Target, a WYL domain-containing protein from Deferribacterales: MLLNLHERVRVGAVFDSSPKPVWFSLSGEKVVVKEICYRWKERSGSDIIHKYTVTDGFNVFELSFSAMDACWYLEAMDEGDGK

Starting binder, a 126-residue nanobody: QVQLVESGGALVQPGGSLRLSCAASGFTLKNPNVRWYRQAPGKEREWVAAISRDGGYTTYEDSVKGRFTISRDDARNTVYLQMNSLKPEDTAVYYCAAKLFGFDSRGRLIGTATHWGQGTQVTVSS

In silico complex, binder last:
């Protein structure tokens, strides 16, 4: 089942011309980003939201980064069984 | 039409070995993440092993590490679970499952689905 969220999440990222997520924390566990499947941007008022669909090789997650807030969010994930 | 069919379950003595197969039809196993689960009588279904989309990464539940090996044969569209050093507590119905993800045109995650096989019985005699 798809779970839609908007929860603040701790993300390790590399910043070059734009942020690139490398890992994030989920329920106290580190999830390593094996691949960024898709990336795009959305405008939210005066803010630019960087959007990412990522995988750890097993599950898929949607992450976002608010330029104004300088914060990362977990936007969507599968609410199926864990590993 | 999407189907997963497990086979290879049998009655074995403790210390024995079995190889389970999970054959897919109607879709390619290479793209979806494939997992093995098991359900013992009176218990909740539990995860056992998983293999990544490209086959380069495998992971196992702690109690089967070193005894079970998951593998994939893309030419046969089949995933295997090699089970060695079997114990009575491994007695269960074993299921394979494929997790599929749906995306919109931008790449937003908009859907998920899990396809289950019907299961194959493994019995390790006590």
């Amino acid at each position: 089942m798809l779970l839609n969220l908007h929860e603040r999440v701790r993300v390790g990222a590399v910043f070059d011309s734009s942020p690139k997520p490398v890992w994030f924390s989920l329920s106290g566990e580190k999830v390593v980003v094996k691949e960024i499947c898709y990336r795009w941007k959305e405008r939210s008022g005066s803010d630019i939201i960087h959007k990412y669909t990522v995988t750890d090789g097993f599950n898929v997650f949607e992450l976002s980064f608010s330029a104004m807030d300088a914060c990362w969010y977990l936007e969507a994930m599968d609410e199926g069984d864990g590993k | 039409q999407v189907q997963l069919v497990e086979s290879g379950g049998a009655l074995v003595q403790p210390g024995g070995s079995l190889r389970l197969s999970c054959a897919a039809s109607g879709f390619t196993l290479k793209n979806p993440n494939v997992r093995w689960y098991r359900q013992a009588p009176g218990k909740e279904r539990e995860w056992v092993a998983a293999i990544s989309r490209d086959g380069g990464y495998t992971t196992y539940e702690d109690s089967v590490k070193g005894r079970f090996t998951i593998s994939r044969d893309d030419a046969r569209n089949t995933v295997y679970l090699q089970m060695n050093s079997l114990k009575p507590e491994d007695t269960a119905v074993y299921y394979c499952a494929a997790k599929l993800f749906g995306f919109d045109s931008r790449g937003r995650l908009i859907g998920t689905a899990t396809h289950w096989g019907q299961g194959t019985q493994v019995t390790v005699s006590s």

The site lay across several target strands and their neighboring loops. Numbered sequentially along each chain, the binder's CDR1 and CDR2 surrounded target F58, while CDR3 covered target Y38, W40 and V60 and paired with the acidic E42, E62 and D78. Binder framework residues Y37 and W47 rested against target D81 and K83. All structures and effects on binding were computed, not measured.

Trial 1 changed binder G to R at position 102, and predicted affinity stayed about level with the starting sequence, the initial working design. Neither residue at this CDR3 position made a lasting target contact, so the added charge apparently found no partner. G102 stayed.

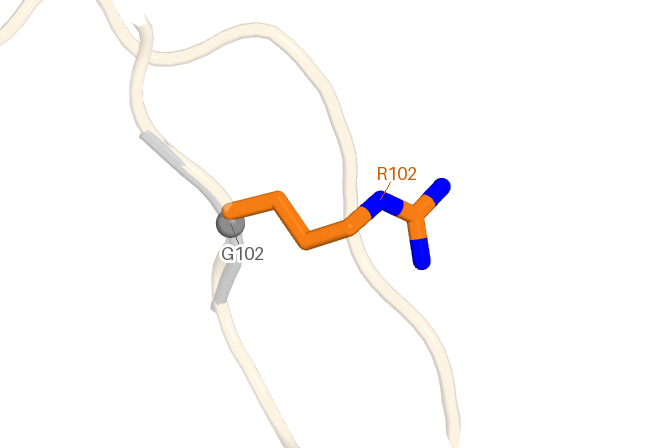
G to R at position 102, with the old residue gray and the new orange; target residues, blue in close-ups, are too distant to appear here. The close-ups each come from a single predicted structure, whose polar contacts are dashed; the text follows the consensus of the predictions, so the two can differ.

Trial 2, F to L at position 101, was predicted to be unfavorable. In CDR3, phenylalanine had lain against target N59 and V60, whereas leucine reached only V60, and binder T112 lost its hydrogen bond to target D78. The broad ring probably covered this surface better and was retained.

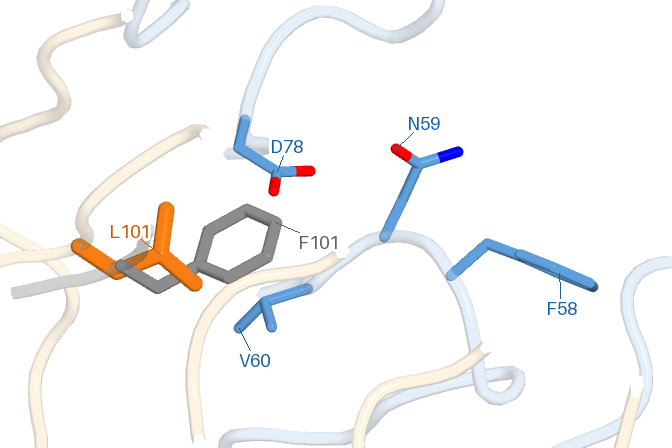
F to L at position 101, with target F58, N59, V60 and D78.

Trial 3 changed F to P at position 101, and computationally this binder compared very unfavorably with the working design. No reliable binding pose emerged. Proline removed the ring that met target N59 and V60 and may also have distorted CDR3, so F101 remained.

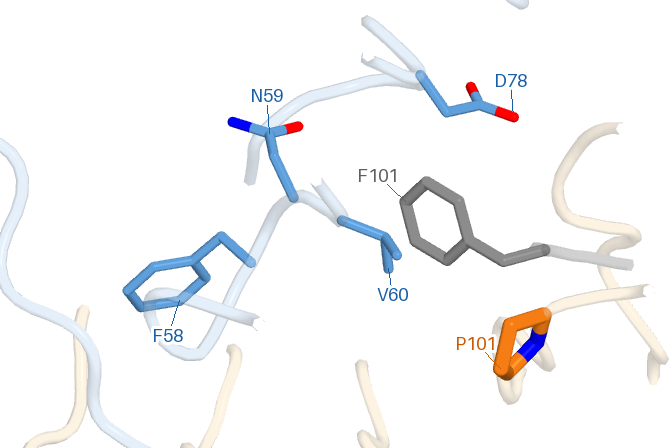
F to P at position 101, with target F58, N59, V60 and D78.

With trial 4, A to S at position 50, modelled binding held steady. Both small CDR2 side chains sat against target F58, suggesting room for a hydroxyl. Binder Y37 gained a hydrogen bond to target D81 without evident benefit, and A50 stayed.

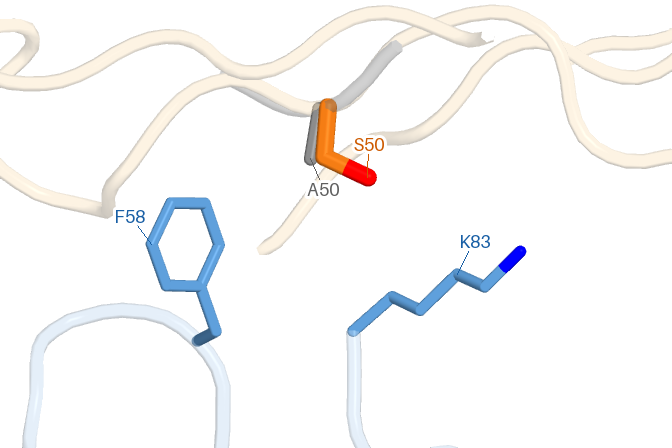
A to S at position 50, with target F58 and K83.

Trial 5, R to K at position 53, was predicted to perform on par with the working design. This CDR2 arginine only grazed target E35 and G57, and lysine made no stable contact. The edit preserved the charge and apparently gave up little, but was not adopted.

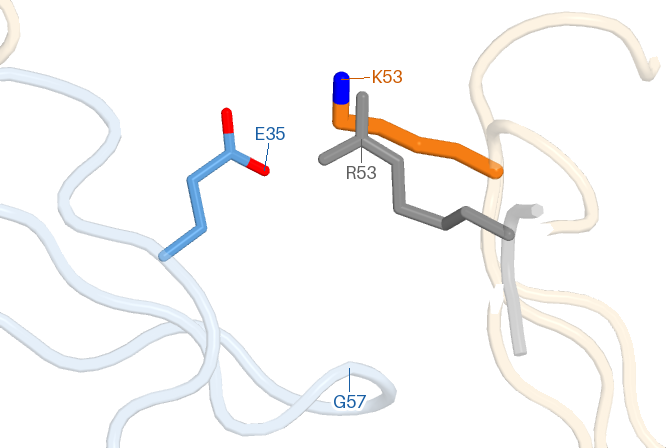
R to K at position 53, with target E35 and G57.

Trial 6 changed L to W at position 109, and predicted affinity fell sharply. The CDR3 leucine had nestled among target L2, V60, A76 and M77, while the variant could not be placed with confidence. That hydrophobic patch was probably too confined for an indole ring. L109 stayed.

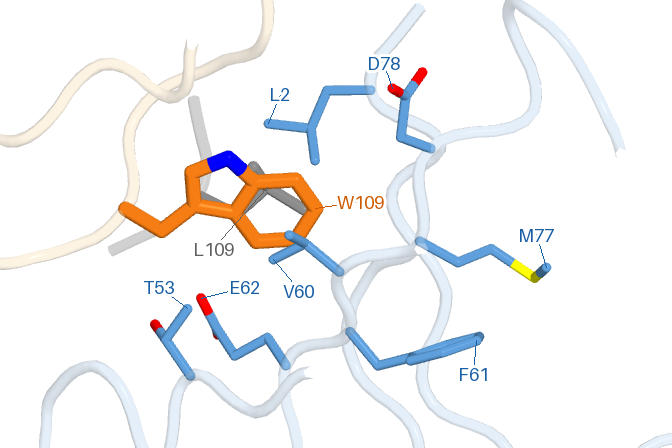
L to W at position 109, with target L2, V60, E62 and M77.

Trial 7, R to Y at position 106, had no clear predicted effect and was set aside. Tyrosine kept this CDR3 position against target W40 but lost the hydrogen bond to the K41 backbone and the salt bridge to E42. Covering W40 may have mattered more than either polar contact.

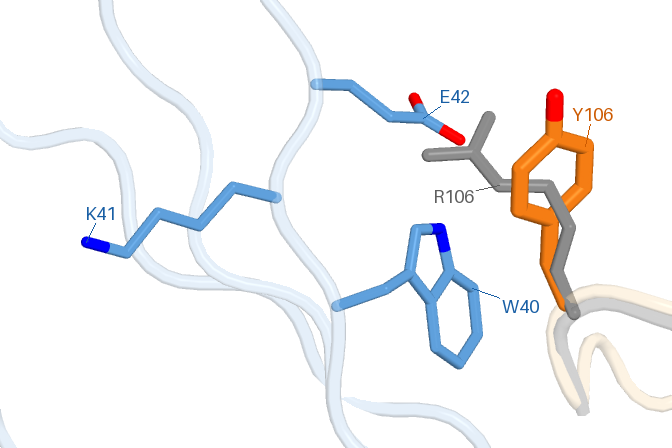
R to Y at position 106, with target W40, K41 and E42.

Trial 8 changed R to Y at position 108, and in the computation this binder fared far worse than the working design. The CDR3 arginine had lain against target W40 and bridged to E42 and E62, despite the like charge of target K51 nearby. Tyrosine yielded no dependable pose, plausibly because a neutral ring could not replace those two salt bridges. R108 stayed.

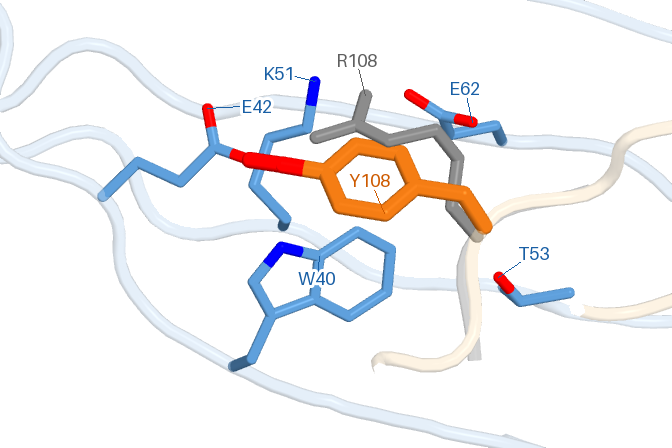
R to Y at position 108, with target W40, E42, K51 and E62.

With trial 9, Y to L at position 57, predicted binding improved. In CDR2, tyrosine had touched only target F58, while leucine met both F58 and K34. Lysine has a long hydrocarbon stem, and the branched leucine may have fitted better between that stem and the ring. L57 entered the working design.

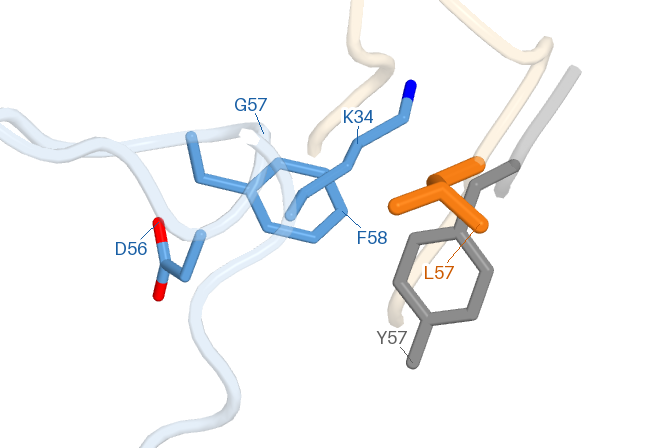
Y to L at position 57, with target K34, D56, G57 and F58.

Trial 10, I to R at position 51, was computed to perform much like the new working design. Both residues merely brushed target F58, suggesting that this CDR2 side chain contributed little directly. Binder T112 picked up a contact with target L2, but the edit was not kept.

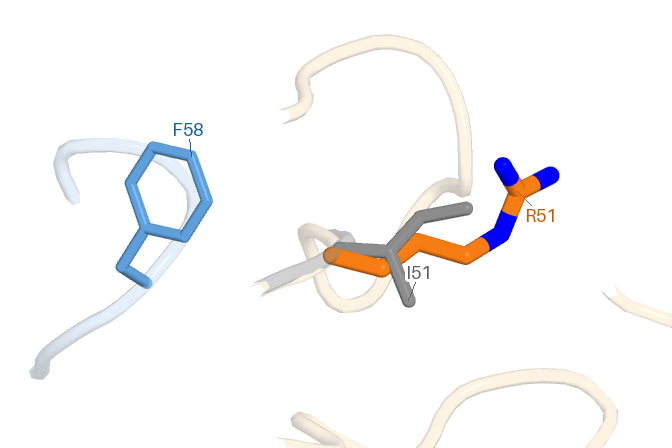
I to R at position 51, with target F58.

Trial 11 changed S to D at position 52, and predicted affinity went up. The CDR2 serine had rested on target G57 and F58. Aspartate kept G57, gave up F58 and formed a salt bridge with target K34, while binder N33 gained a hydrogen bond to the G57 backbone. The charge pair was the likely benefit, and D52 joined L57 in the working design.

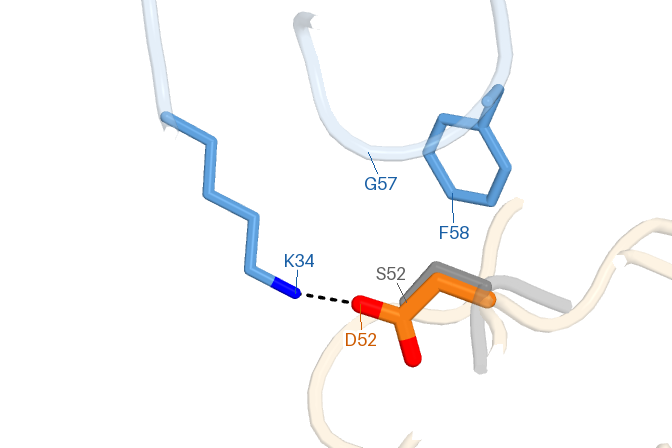
S to D at position 52, with target K34, G57 and F58.

Trial 12, I to F at position 51, was unfavorable in the prediction and was dropped. Like isoleucine, phenylalanine scarcely reached target F58. Binder R53 gained a backbone hydrogen bond with target G57, but binder L57 lost contact with F58. Since flexible arginine had been tolerated, the rigid ring may have shifted CDR2.

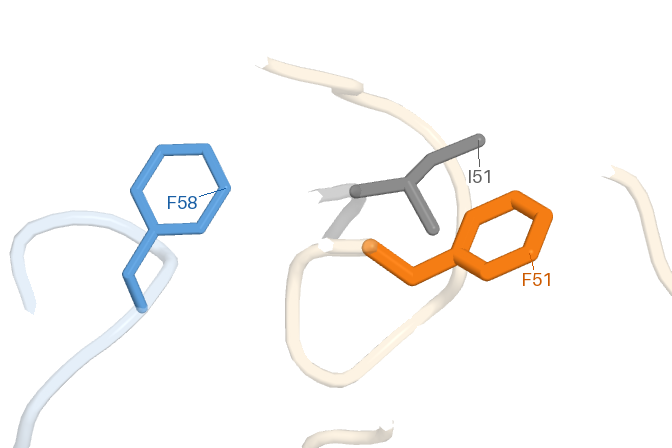
I to F at position 51, with target F58.

Trial 13 changed K to L at position 99, and computationally the variant bound less well than the working design. This CDR3 lysine had formed salt bridges with target D78 and D81, whereas leucine only skimmed F58, N59 and D78. The acidic patch seemed to call for a positive partner, and K99 stayed.

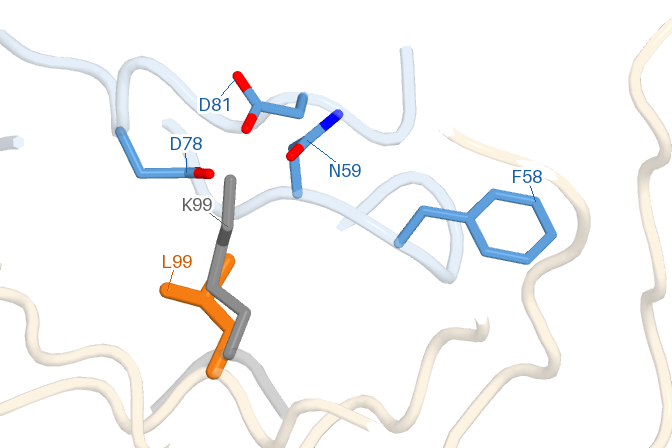
K to L at position 99, with target F58, N59, D78 and D81.

With trial 14, N to F at position 33, modelled binding strengthened. The CDR1 asparagine had touched target F58 and hydrogen-bonded to the backbone of G57 and F58. Phenylalanine traded those bonds for packing across G57, F58 and V60, and binder F101 gained contact with target D78. Broader nonpolar contact presumably outweighed the lost bonds, and F33 was carried forward.

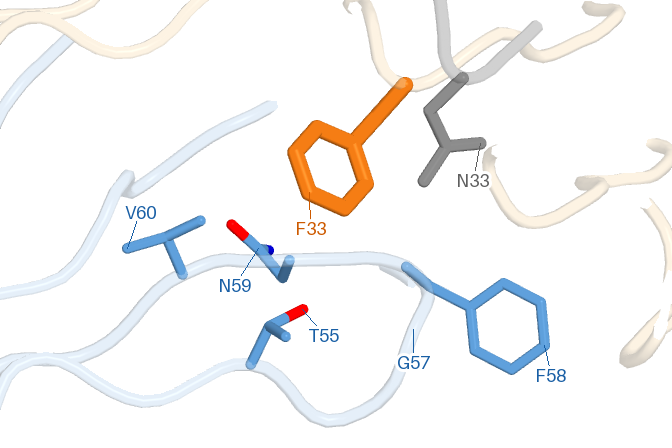
N to F at position 33, with target G57, F58 and V60.

Trial 15, G to R at position 107, was predicted to perform far below the working design. Arginine kept the backbone hydrogen bond to target T53 and added contacts with Y38 and W40. However, its CDR3 neighbor R106 lost target W40 and K41, and binder R108 lost its salt bridge to target E62. The new side chain probably crowded them aside, and glycine was retained.

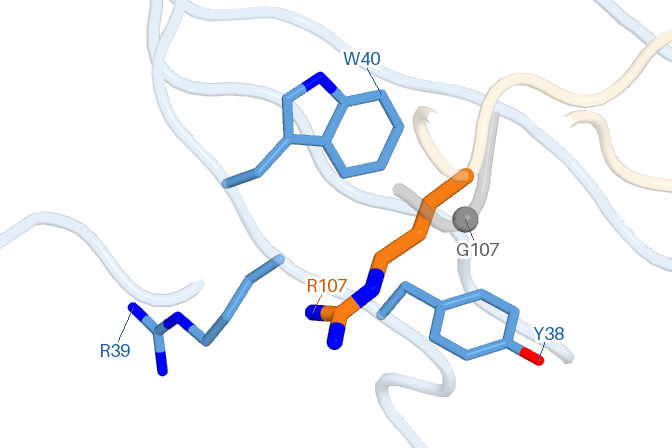
G to R at position 107, with target Y38, R39 and W40.

Trial 16 changed R to N at position 53, and predicted affinity dropped steeply. Although peripheral in trial 5, the arginine by now formed a salt bridge with target E35. Asparagine offered only a hydrogen bond to target K34. Losing the charge, which the earlier lysine had preserved, was the likely cost. R53 stayed.

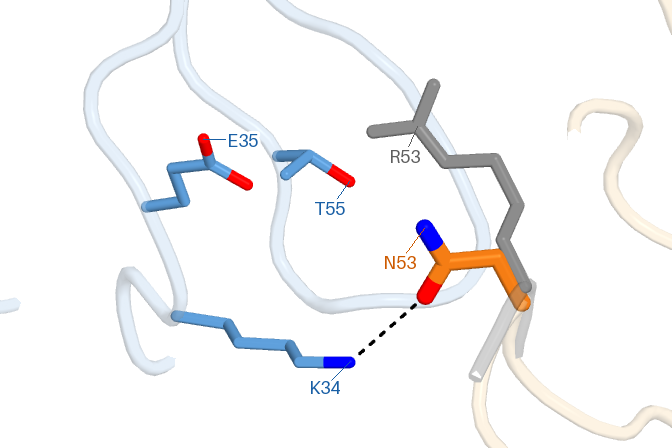
R to N at position 53, with target K34, E35 and T55.

Trial 17, F to W at position 33, was predicted to be strongly unfavorable. Tryptophan kept target G57, F58 and V60, adding contact with T55 and a hydrogen bond to the G57 backbone. These contacts did not explain the decline, though the larger ring may have strained the fit. F33 remained.

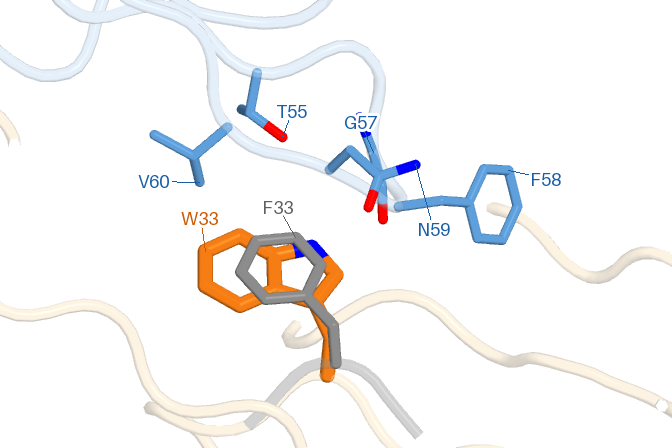
F to W at position 33, with target T55, G57, F58 and V60.

With trial 18, T to V at position 112, computed binding hardly moved. The similarly shaped valine kept this CDR3 position against target L2 and D78 and added M1, but lost the hydrogen bond to D78. Gain and loss may have cancelled, and T112 stayed.

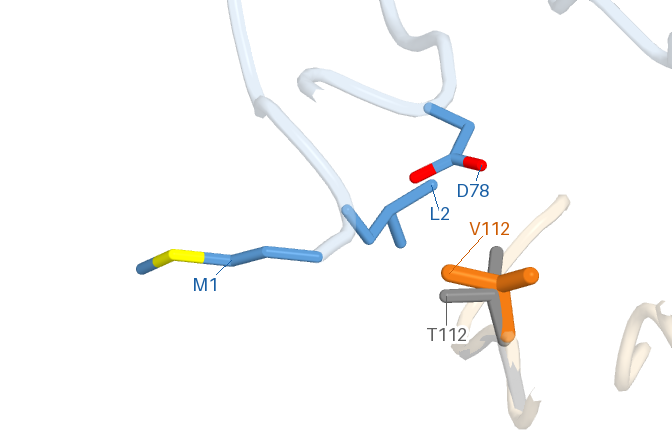
T to V at position 112, with target M1, L2 and D78.

The best design combined Y to L at position 57, S to D at position 52 and N to F at position 33. It was predicted to bind far better than the start, with a confidently modelled interface.

Final sequence: QVQLVESGGALVQPGGSLRLSCAASGFTLKNPFVRWYRQAPGKEREWVAAIDRDGGLTTYEDSVKGRFTISRDDARNTVYLQMNSLKPEDTAVYYCAAKLFGFDSRGRLIGTATHWGQGTQVTVSS

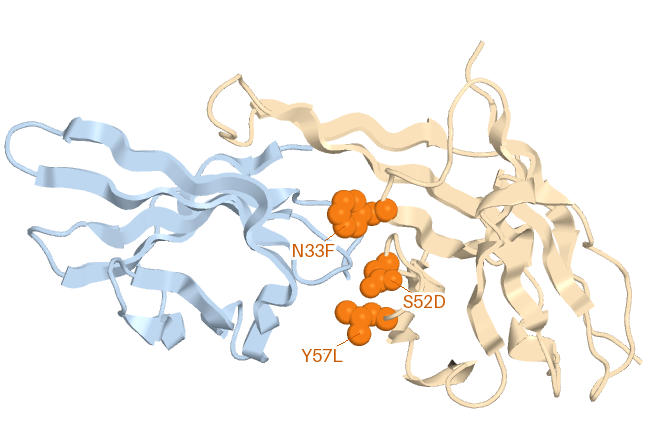
The whole final complex, with the target pale blue, the binder pale orange and the side chains changed from the start as orange spheres.

Around target G57, F58 and V60, the predictions favored nonpolar binder side chains of closely matched size: phenylalanine at 33 and 101, and leucine at 57 and 109. They also favored complementary charges around that core, with binder D52 facing target K34, R53 facing E35, K99 facing D78, and R108 facing E42 and E62. Position 107 did better as glycine, while 50, 102, 106 and 112 tolerated the one alternative tried at each. The predictions argued against tryptophan at 33 or 109, leucine or proline at 101, phenylalanine at 51, a long side chain at 107, and removing the positive charge at 53, 99 or 108.